# Reworking a minibinder against a RimI-like acetylase

The binder covered a patch of helices and loops on the target, where acidic side chains flanked a small nonpolar area formed by a proline and a leucine, with a histidine and a threonine on an adjoining helix. The target was a ribosomal protein S18 acetylase RimI-like enzyme from Actinomycetota, possibly a single domain of it.

Target sequence: MRIAEESDRAAVERLVHDAYTPWIEVIGMPPLPLESDYAALIADGRVHVTDGLEGLIVLVPEEGVLLVDNVAVRPDLHGRGIGRALLAHAEREARRLGLPALRLYTNAKMTANIALYESLGYRETGRQGIEGRSAVLMRKQLSP

Starting 94-residue minibinder: SKIIDTLEEILEDIEEFKDDVYRGKVKFDPKLQRKILRLKVLLKVALEKGEISEEEYRELIRKLARVVRELRKQVRDPEARRSIDRLLDNLEEQ

This is the structural model for those sequences.
Amino acid sequence: MRIAEESDRAAVERLVHDAYTPWIEVIGMPPLPLESDYAALIADGRVHVTDGLEGLIVLVPEEGVLLVDNVAVRPDLHGRGIGRALLAHAEREARRLGLPALRLYTNAKMTANIALYESLGYRETGRQGIEGRSAVLMRKQLSP
Amino acid sequence: SKIIDTLEEILEDIEEFKDDVYRGKVKFDPKLQRKILRLKVLLKVALEKGEISEEEYRELIRKLARVVRELRKQVRDPEARRSIDRLLDNLEEQ
């Protein structure tokens, strides 16, 4: 795992594109990660990538919690545990930053993602609309 | 269509932003930025599906970039101008 640099921007945007555009038909609009400013996220050190750019995770520190903004894995590499490894990295980052919890939101129709997060100890904390999308809010409290 | 609907939303938001600038409200609207990026995603997917040609895609992106440049001329806040510049870089990719 490494922090993405400006030279990675095109590859980061490509990975996000490939991972999320299949969901446009299912959701009825592009998922929020497709509308993010990756140049700014990279400049702020928020984007973490695997060494081979097989996947990425966007992490945003907040008051008392680490936001997992999005997790993207190359579609041709699904089923190899890369998503779990990225989420394990997020927990290590939360502990390194002294943050006691992680949170995320995911589209309600991404049921496999919800199941994955639940298997990792995330629990649903609510549901809300976010800019025209139905979001499931989830949180994982870390042990001291 | 989703492209036409998104374009209409962008045009409405630009008119509201111009009115805000006229009244001295100079902050760039993050929702407008996301809508512009949404339009690019929809155009790129349409290109990948063969629904528009590469020439049509480039022409639509150039028109969108022109609209964003005109908006940039009305923005004085340095941070807002930098956000618009990053958006233009994304739209043009060179």
């Amino acid at each position: 795992m490494r922090i993405a640099e400006e030279s990675d921007r095109a590859a980061v945007e490509r990975l996000v594109h490939d991972a999320y555009t299949p969901w446009i038909e299912v959701i009825g609009m592009p998922p929020l990660p497709l509308e993010s400013d990756y140049a700014a996220l990279i400049a702020d050190g928020r984007v973490h990538v695997t060494d081979g750019l097989e996947g990425l995770i966007v992490l945003v520190p907040e008051e008392g919690v680490l936001l997992v903004d999005n997790v993207a894995v190359r579609p041709d590499l699904h089923g190899r545990g890369i998503g779990r490894a990225l989420l394990a990295h997020a927990e290590r980052e939360a502990r390194r930053l002294g943050l006691p919890a992680l949170r995320l939101y995911t589209n309600a129709k991404m049921t496999a993602n919800i199941a994955l997060y639940e298997s990792l100890g995330y629990r649903e904390t609510g549901r809300q609309g976010i800019e025209g999308r139905s979001a499931v809010l989830m949180r994982k409290q870390l042990s001291p | 269509s989703k492209i036409i609907d998104t374009l209409e939303e962008i045009l409405e938001d630009i008119e509201e932003f111009k009115d805000d600038v006229y009244r001295g409200k100079v902050k760039f609207d993050p929702k407008l930025q996301r809508k512009i990026l949404r339009l690019k995603v929809l155009l790129k997917v349409a290109l990948e599906k063969g629904e528009i040609s590469e020439e049509e895609y480039r022409e639509l992106i150039r028109k969108l970039a022109r609209v964003v440049r005109e908006l940039r001329k009305q923005v004085r806040d340095p941070e807002a101008r930098r956000s618009i510049d990053r958006l233009l870089d994304n739209l043009e990719e060179q």

All structures and binding effects here were computed, and would need experiments to confirm them. Each variant was built on and compared with the baseline, meaning the best design up to that point.

In the starting model, binder helix 2 lay across the target's Pro30, Leu34 and Glu35 and reached its His17 and Thr21. Binder helix 4 met the target's Glu13, Asp37 and Ala40.

## K31V

Binder Lys31, near the start of helix 2, only grazed target Glu131. It was replaced with valine, and the predicted outcome for binding was an improvement, so K31V entered the baseline.

Val31 had the same marginal contact, which left the gain unexplained. The lysine had formed no salt bridge with the glutamate, so its charge may have been easy to spare.

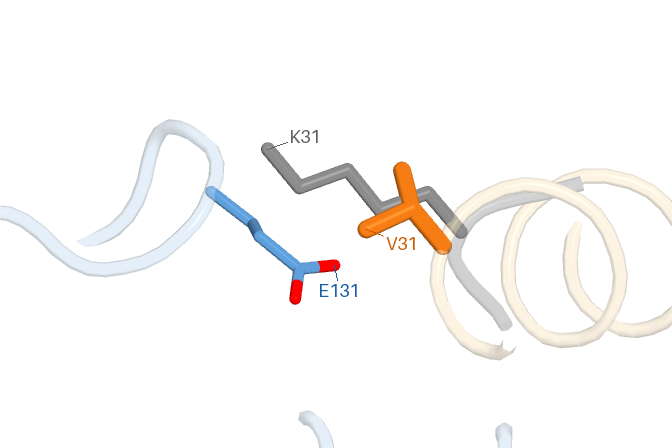
K31V beside target Glu131, with the old side chain in gray, the new one in orange and the target in blue. These views use one predicted model apiece and draw its polar contacts as dashes; the text counts only contacts that most of the models share.

## R38W, L42I and E48M

Binder Arg38 rested on target Pro30 and Glu35 and formed a salt bridge with the latter, despite the like charge of target Arg133 nearby. Binder Leu42 also touched Pro30, and binder Glu48 hydrogen-bonded to target His17. With all three replaced, the modelled interface was plausibly far less stable, and the baseline was retained.

The variant could not be placed reliably on the target. Tryptophan cannot supply arginine's salt bridge, and methionine is a poor hydrogen-bond partner, but no single replacement could be blamed.

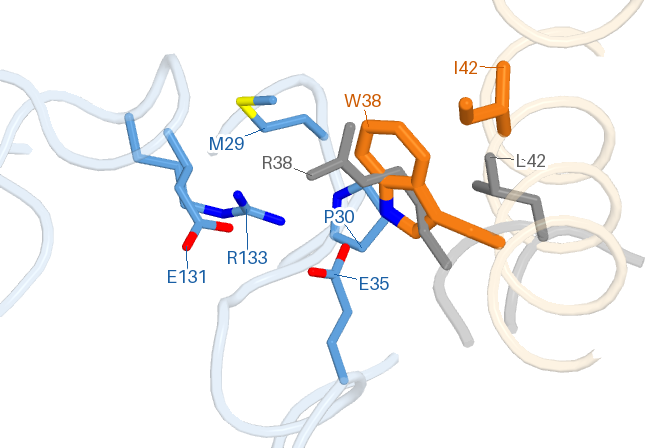
R38W and L42I with target Met29, Pro30, Glu35, Glu131 and Arg133.

## D5T

Binder Asp5, in the N-terminal loop, had no lasting contact with the target. For predicted binding, its replacement with threonine was beneficial, and D5T was carried forward.

Thr5 made no lasting contact either. Removing a negative charge might have eased the approach to an acidic surface, though the contacts themselves offered no explanation.

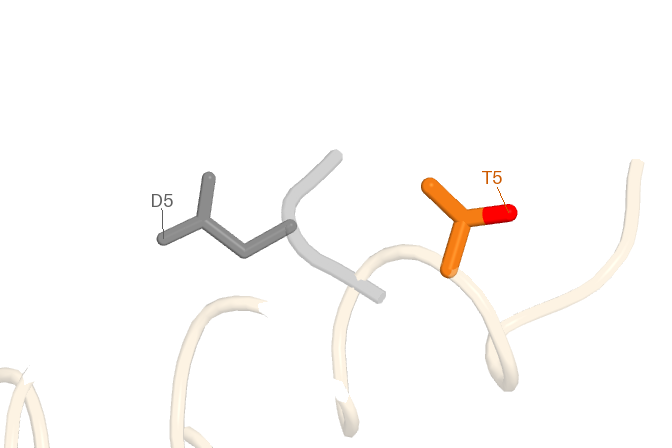
D5T, with the old binder overlaid on the new pose and no target residue close enough to draw.

## K44I, R86S and E93S

Binder Lys44 lay against target His17, while Arg86 on binder helix 4 touched target Ala39 and formed a salt bridge with target Asp37. Glu93, in the binder's tail, paired with target Arg9 but sat near the negative target Glu13. The binder bearing all three replacements was predicted to perform much like the baseline, and was not adopted.

Ile44 still touched His17, Ser86 hydrogen-bonded to Asp37, and Ser93 just brushed Arg9, which now paired with binder Asp89. Binder Gln33 lost its hydrogen bond to Asp37, and binder Val45 lost contact with target Thr21. The substitute interactions may have roughly offset the losses.

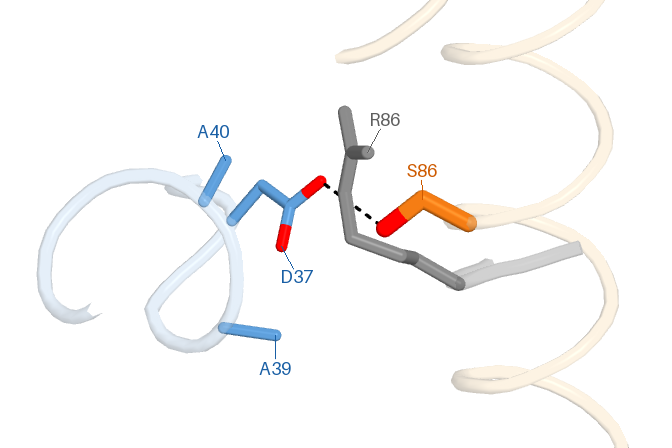
R86S with target Asp37, Ala39 and Ala40.

## E93R

This replacement reversed the charge of binder Glu93, which bridged to target Arg9 and lay close to target Glu13. The E93R variant was computed to bind about the same, so the baseline kept its glutamate.

Arg93 rested against Arg9 despite their shared positive charge, an arrangement that arginine's flat guanidinium group can allow. Binder Asp89 again took up the salt bridge to Arg9, which may explain why losing Glu93 appeared to cost little in either variant.

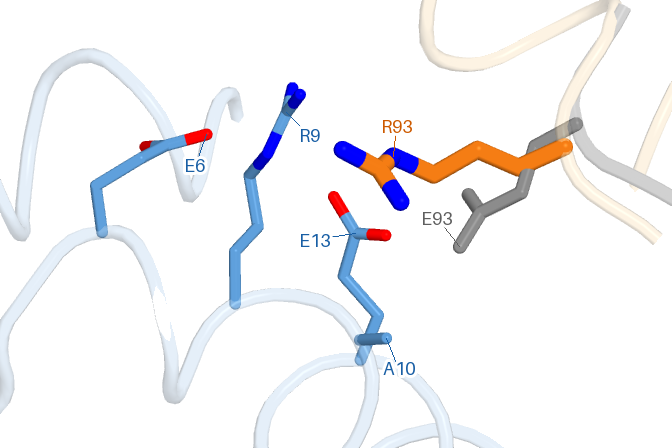
E93R with target Glu6, Arg9, Ala10 and Glu13.

## I10V and L37I

Ile10, on binder helix 1, had no persistent target contact, whereas Leu37 on helix 2 leaned on target Glu35. When I10V and L37I went into the binder, predicted affinity rose, and both joined the baseline.

Ile37 still met Glu35, and Val10 stayed out of the interface. Isoleucine branches closer to the backbone than leucine and may have fitted better, or the smaller valine may have adjusted the binder's own packing. The two effects were not separated.

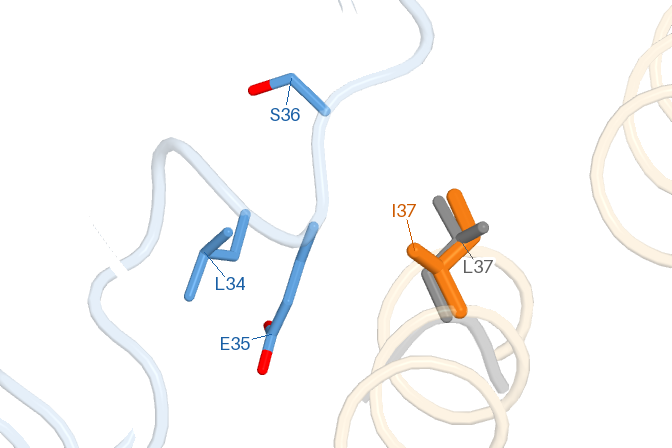
L37I with target Leu34, Glu35 and Ser36.

## N90K

Asn90, on binder helix 4, hydrogen-bonded to target Glu13. It was changed to lysine, and the computed result was a large decline in binding. The baseline kept Asn90.

Lys90 did form a salt bridge with Glu13. Elsewhere, however, target Asp37 lost its hydrogen bond from binder Gln33 and its packing against binder Arg86, and binder Lys44 came away from target His17. Accommodating the longer side chain probably shifted the binder, so an attractive local pair came at the expense of the wider interface.

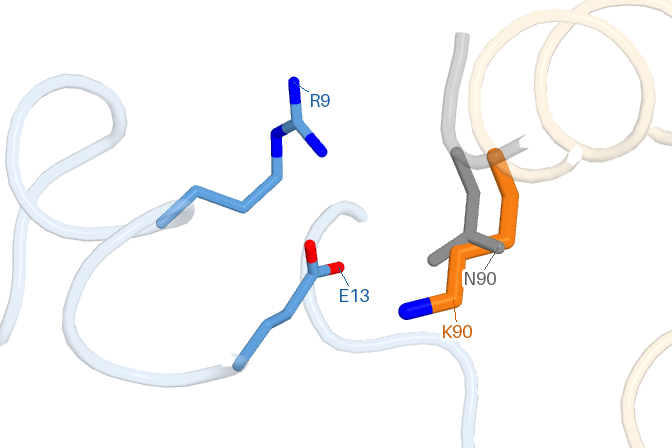
N90K with target Arg9 and Glu13.

## R38H and D89Q

Binder Arg38 lay over target Pro30 and paired with target Glu35, while binder Asp89 only skimmed target Arg9 in this baseline. After R38H and D89Q, the interface was predicted to be far less stable, and the pair was dropped.

No dependable bound structure emerged. Histidine is shorter than arginine and mostly neutral, so it would be unlikely to preserve the salt bridge. Both variants lacking Arg38 fared very badly, which suggested that it mattered, although each carried other replacements.

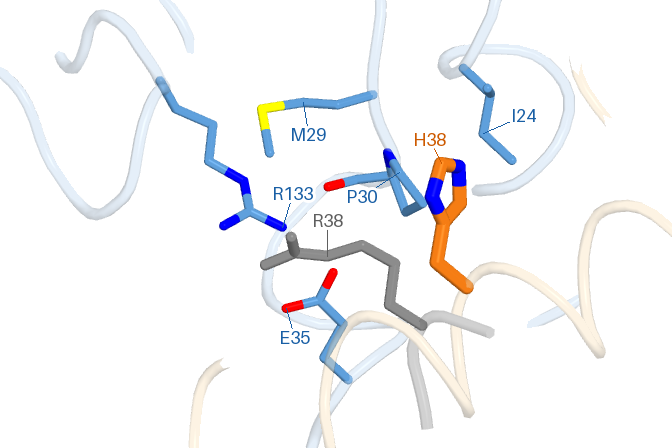
R38H, overlaid on the earlier design's pose, with target Ile24, Met29, Pro30, Glu35 and Arg133.

## I3R, S83A and E93R

Binder Ile3 lightly touched target Glu25, and Ser83 on binder helix 4 had no regular target partner. Binder Glu93 still sat near target Glu13, but by now lacked its salt bridge to target Arg9. Together, the three replacements were beneficial for modelled binding, and all were carried forward.

Arg3 grazed target Gly28 and Met29, and Ala83 remained without a partner. Arg93 settled against Arg9, binder Asp89 gained a salt bridge to that same arginine, and binder Asn90 lost its hydrogen bond to Glu13. Added positive charge may have suited the acidic surface, and alanine generally favors helices. E93R alone had been neutral on an earlier baseline, so the gain could not be assigned to it or to either companion.

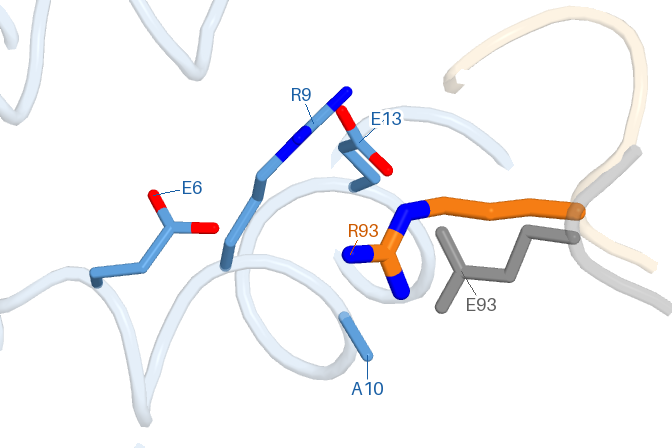
E93R among target Glu6, Arg9, Ala10 and Glu13.

## D13E, V45Y and D89K

Binder Asp13 had no steady partner on the target, binder Val45 sat against target Thr21, and binder Asp89 now paired with target Arg9. The binder bearing D13E, V45Y and D89K underperformed the baseline in predicted binding and was set aside.

Tyr45 reached target Thr21, Ile24 and Glu25, hydrogen-bonding to the last, while the binder's Glu13 and Lys89 held no lasting contacts. Along with the bridge to Arg9, the binder lost the links from its Gln33 to target Asp37 and its Leu42 to target Ile24, and its Arg38 salt bridge to target Glu35. The bulky ring may have displaced helix 2, or the charge reversal may have loosened helix 4.

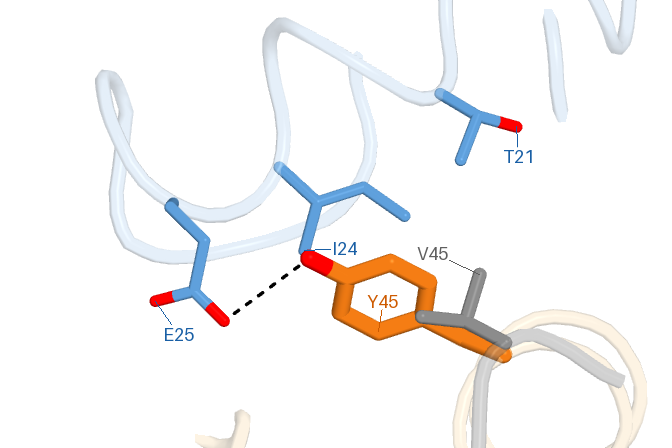
V45Y with target Thr21, Ile24 and Glu25.

## E48H

Glu48, toward the end of binder helix 2, both pressed against and hydrogen-bonded to target His17. The E48H variant was predicted to bind far worse, so the glutamate stayed.

Its position on the target was too uncertain to read new contacts. A carboxylate readily accepts a hydrogen bond from histidine, and a second imidazole probably could not match its geometry or charge. As a lone replacement, this pointed directly to Glu48, and it agreed with the poor showing of the variant containing E48M.

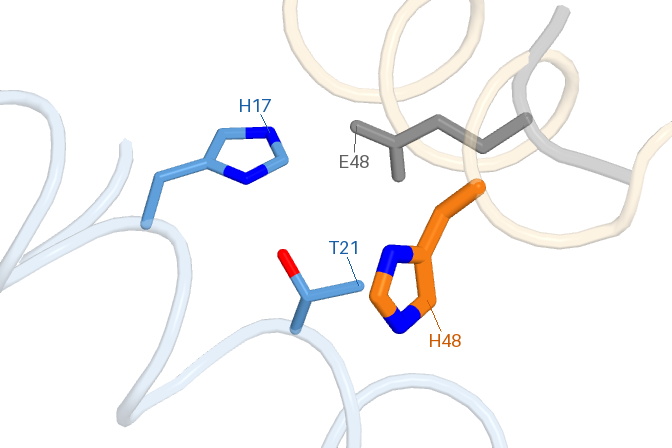
E48H with target His17 and Thr21.

## L42F and D89E

Binder Leu42 nestled against target Ile24 and Pro30, and binder Asp89 bridged to target Arg9. With L42F and D89E in the binder, expected affinity fell, and neither was kept.

Glu89 preserved the salt bridge, while Phe42 retained Pro30 but lost Ile24. A rigid, flat ring may have fitted this spot less well than leucine, though a cost from the longer acid could not be excluded.

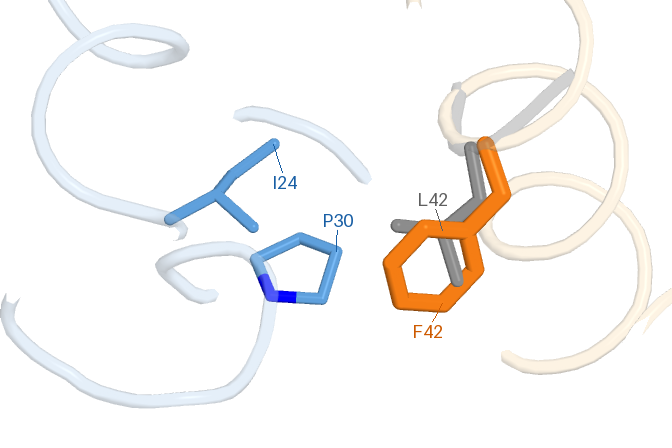
L42F with target Ile24 and Pro30.

## I4M

Ile4, in the binder's N-terminal loop, made only glancing contact with target Gly28. It was replaced with methionine, and the predicted outcome was essentially no change. The baseline kept Ile4.

Met4 lay against target Glu25, but a flexible side chain at the rim probably gained little from that contact.

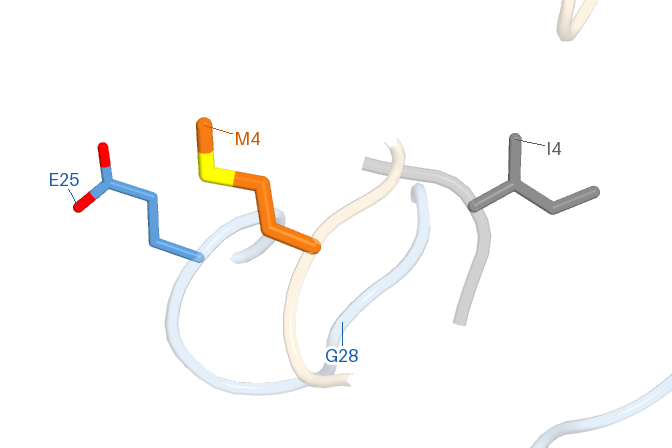
I4M, with the old binder overlaid on the new pose, beside target Glu25 and Gly28.

## P30E

The binder's own Pro30, at the start of helix 2, had no sustained target contact. After P30E, the modelled interface was plausibly as stable as before, and the replacement was not taken up.

Binder Glu30 found no partner either. Both proline and glutamate suit the first turn of a helix, which may account for the tolerance.

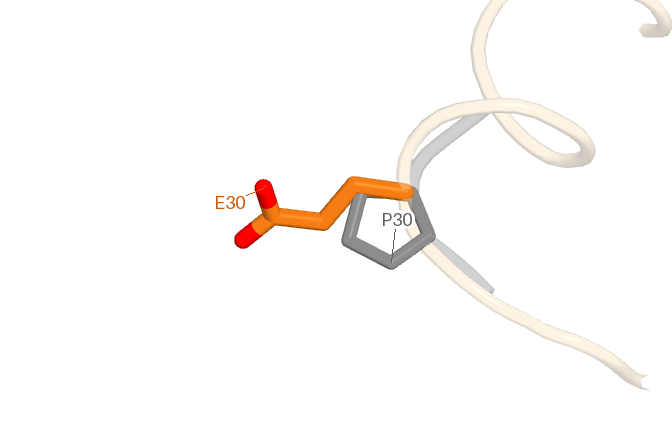
P30E in the binder, with no target residue near enough to draw.

## R69K

Arg69 sat on binder helix 3 without a consistent target contact. For computed binding, R69K was inconsequential, and the baseline stood.

Lys69 kept the positive charge and likewise stayed off the target. Binder Arg93 gained a salt bridge to target Glu6 in this model, with no evident benefit.

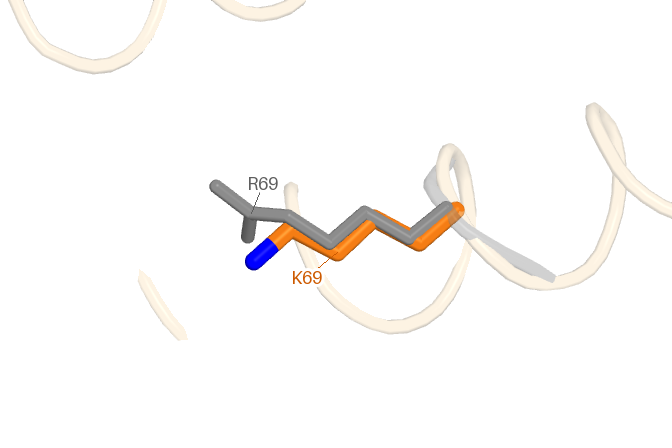
R69K, with no target residue within drawing range.

## S1H and R34E

Binder Ser1 scarcely reached target Gly132. Binder Arg34 lay against target Glu35 and Glu131, forming a salt bridge with Glu131. The binder bearing S1H and R34E was predicted to fall far short of the baseline and was discarded.

The model gave no trustworthy binding arrangement. Placing a glutamate beside two target glutamates was the likeliest cause, although S1H was not tested separately.

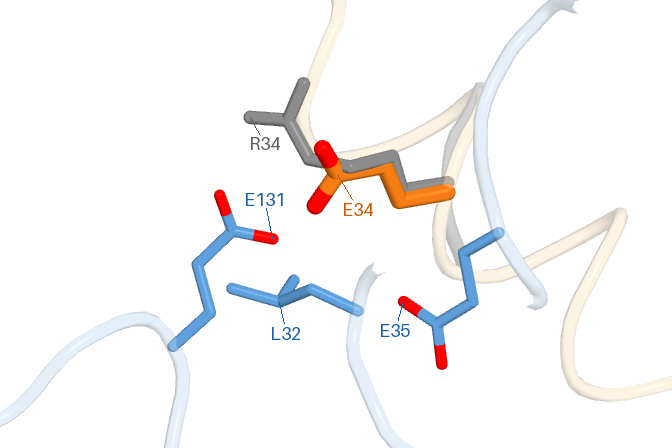
R34E, overlaid on the earlier design's pose, with target Leu32, Glu35 and Glu131.

## The design with I3R, D5T, I10V, K31V, L37I, S83A and E93R

The best design overall was the baseline established by I3R, S83A and E93R. It was predicted to bind far better than the start, with a confidently modelled interface.

Final sequence: SKRITTLEEVLEDIEEFKDDVYRGKVKFDPVLQRKIIRLKVLLKVALEKGEISEEEYRELIRKLARVVRELRKQVRDPEARRAIDRLLDNLERQ

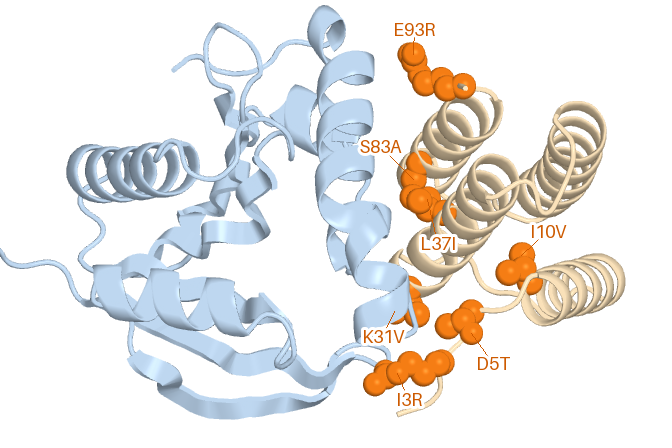
The whole final complex, with the target in pale blue, the binder in pale orange and side chains that differ from the start as orange spheres.

## What this target wanted from a binder

The predictions favored an interface carried by binder helix 2. The clearest requirement was glutamate at position 48 for target His17. Arginines at 34 and 38, facing target Glu131 and Glu35, also appeared important, though that evidence came from combined replacements. Modest aliphatic side chains supplied the packing: binder Ile37 on target Glu35, Val41 on target Pro30 and Leu34, Leu42 on target Ile24 and Pro30, and Val45 on target Thr21.

Around this core, the favored design placed binder Gln33 and Arg86 against target Asp37, and binder Asp89 against target Arg9. Binder positions 44, 86 and 93 appeared more tolerant, and several retained replacements had little or no target contact.

The predictions argued against histidine at binder position 48 and lysine at 90. Less directly, they disfavored an acid at 34, losing arginine at 38, and aromatic rings at 42 or 45. A new salt bridge or hydrogen bond was not enough by itself, and the favored variants left the established contacts of helix 2 in place.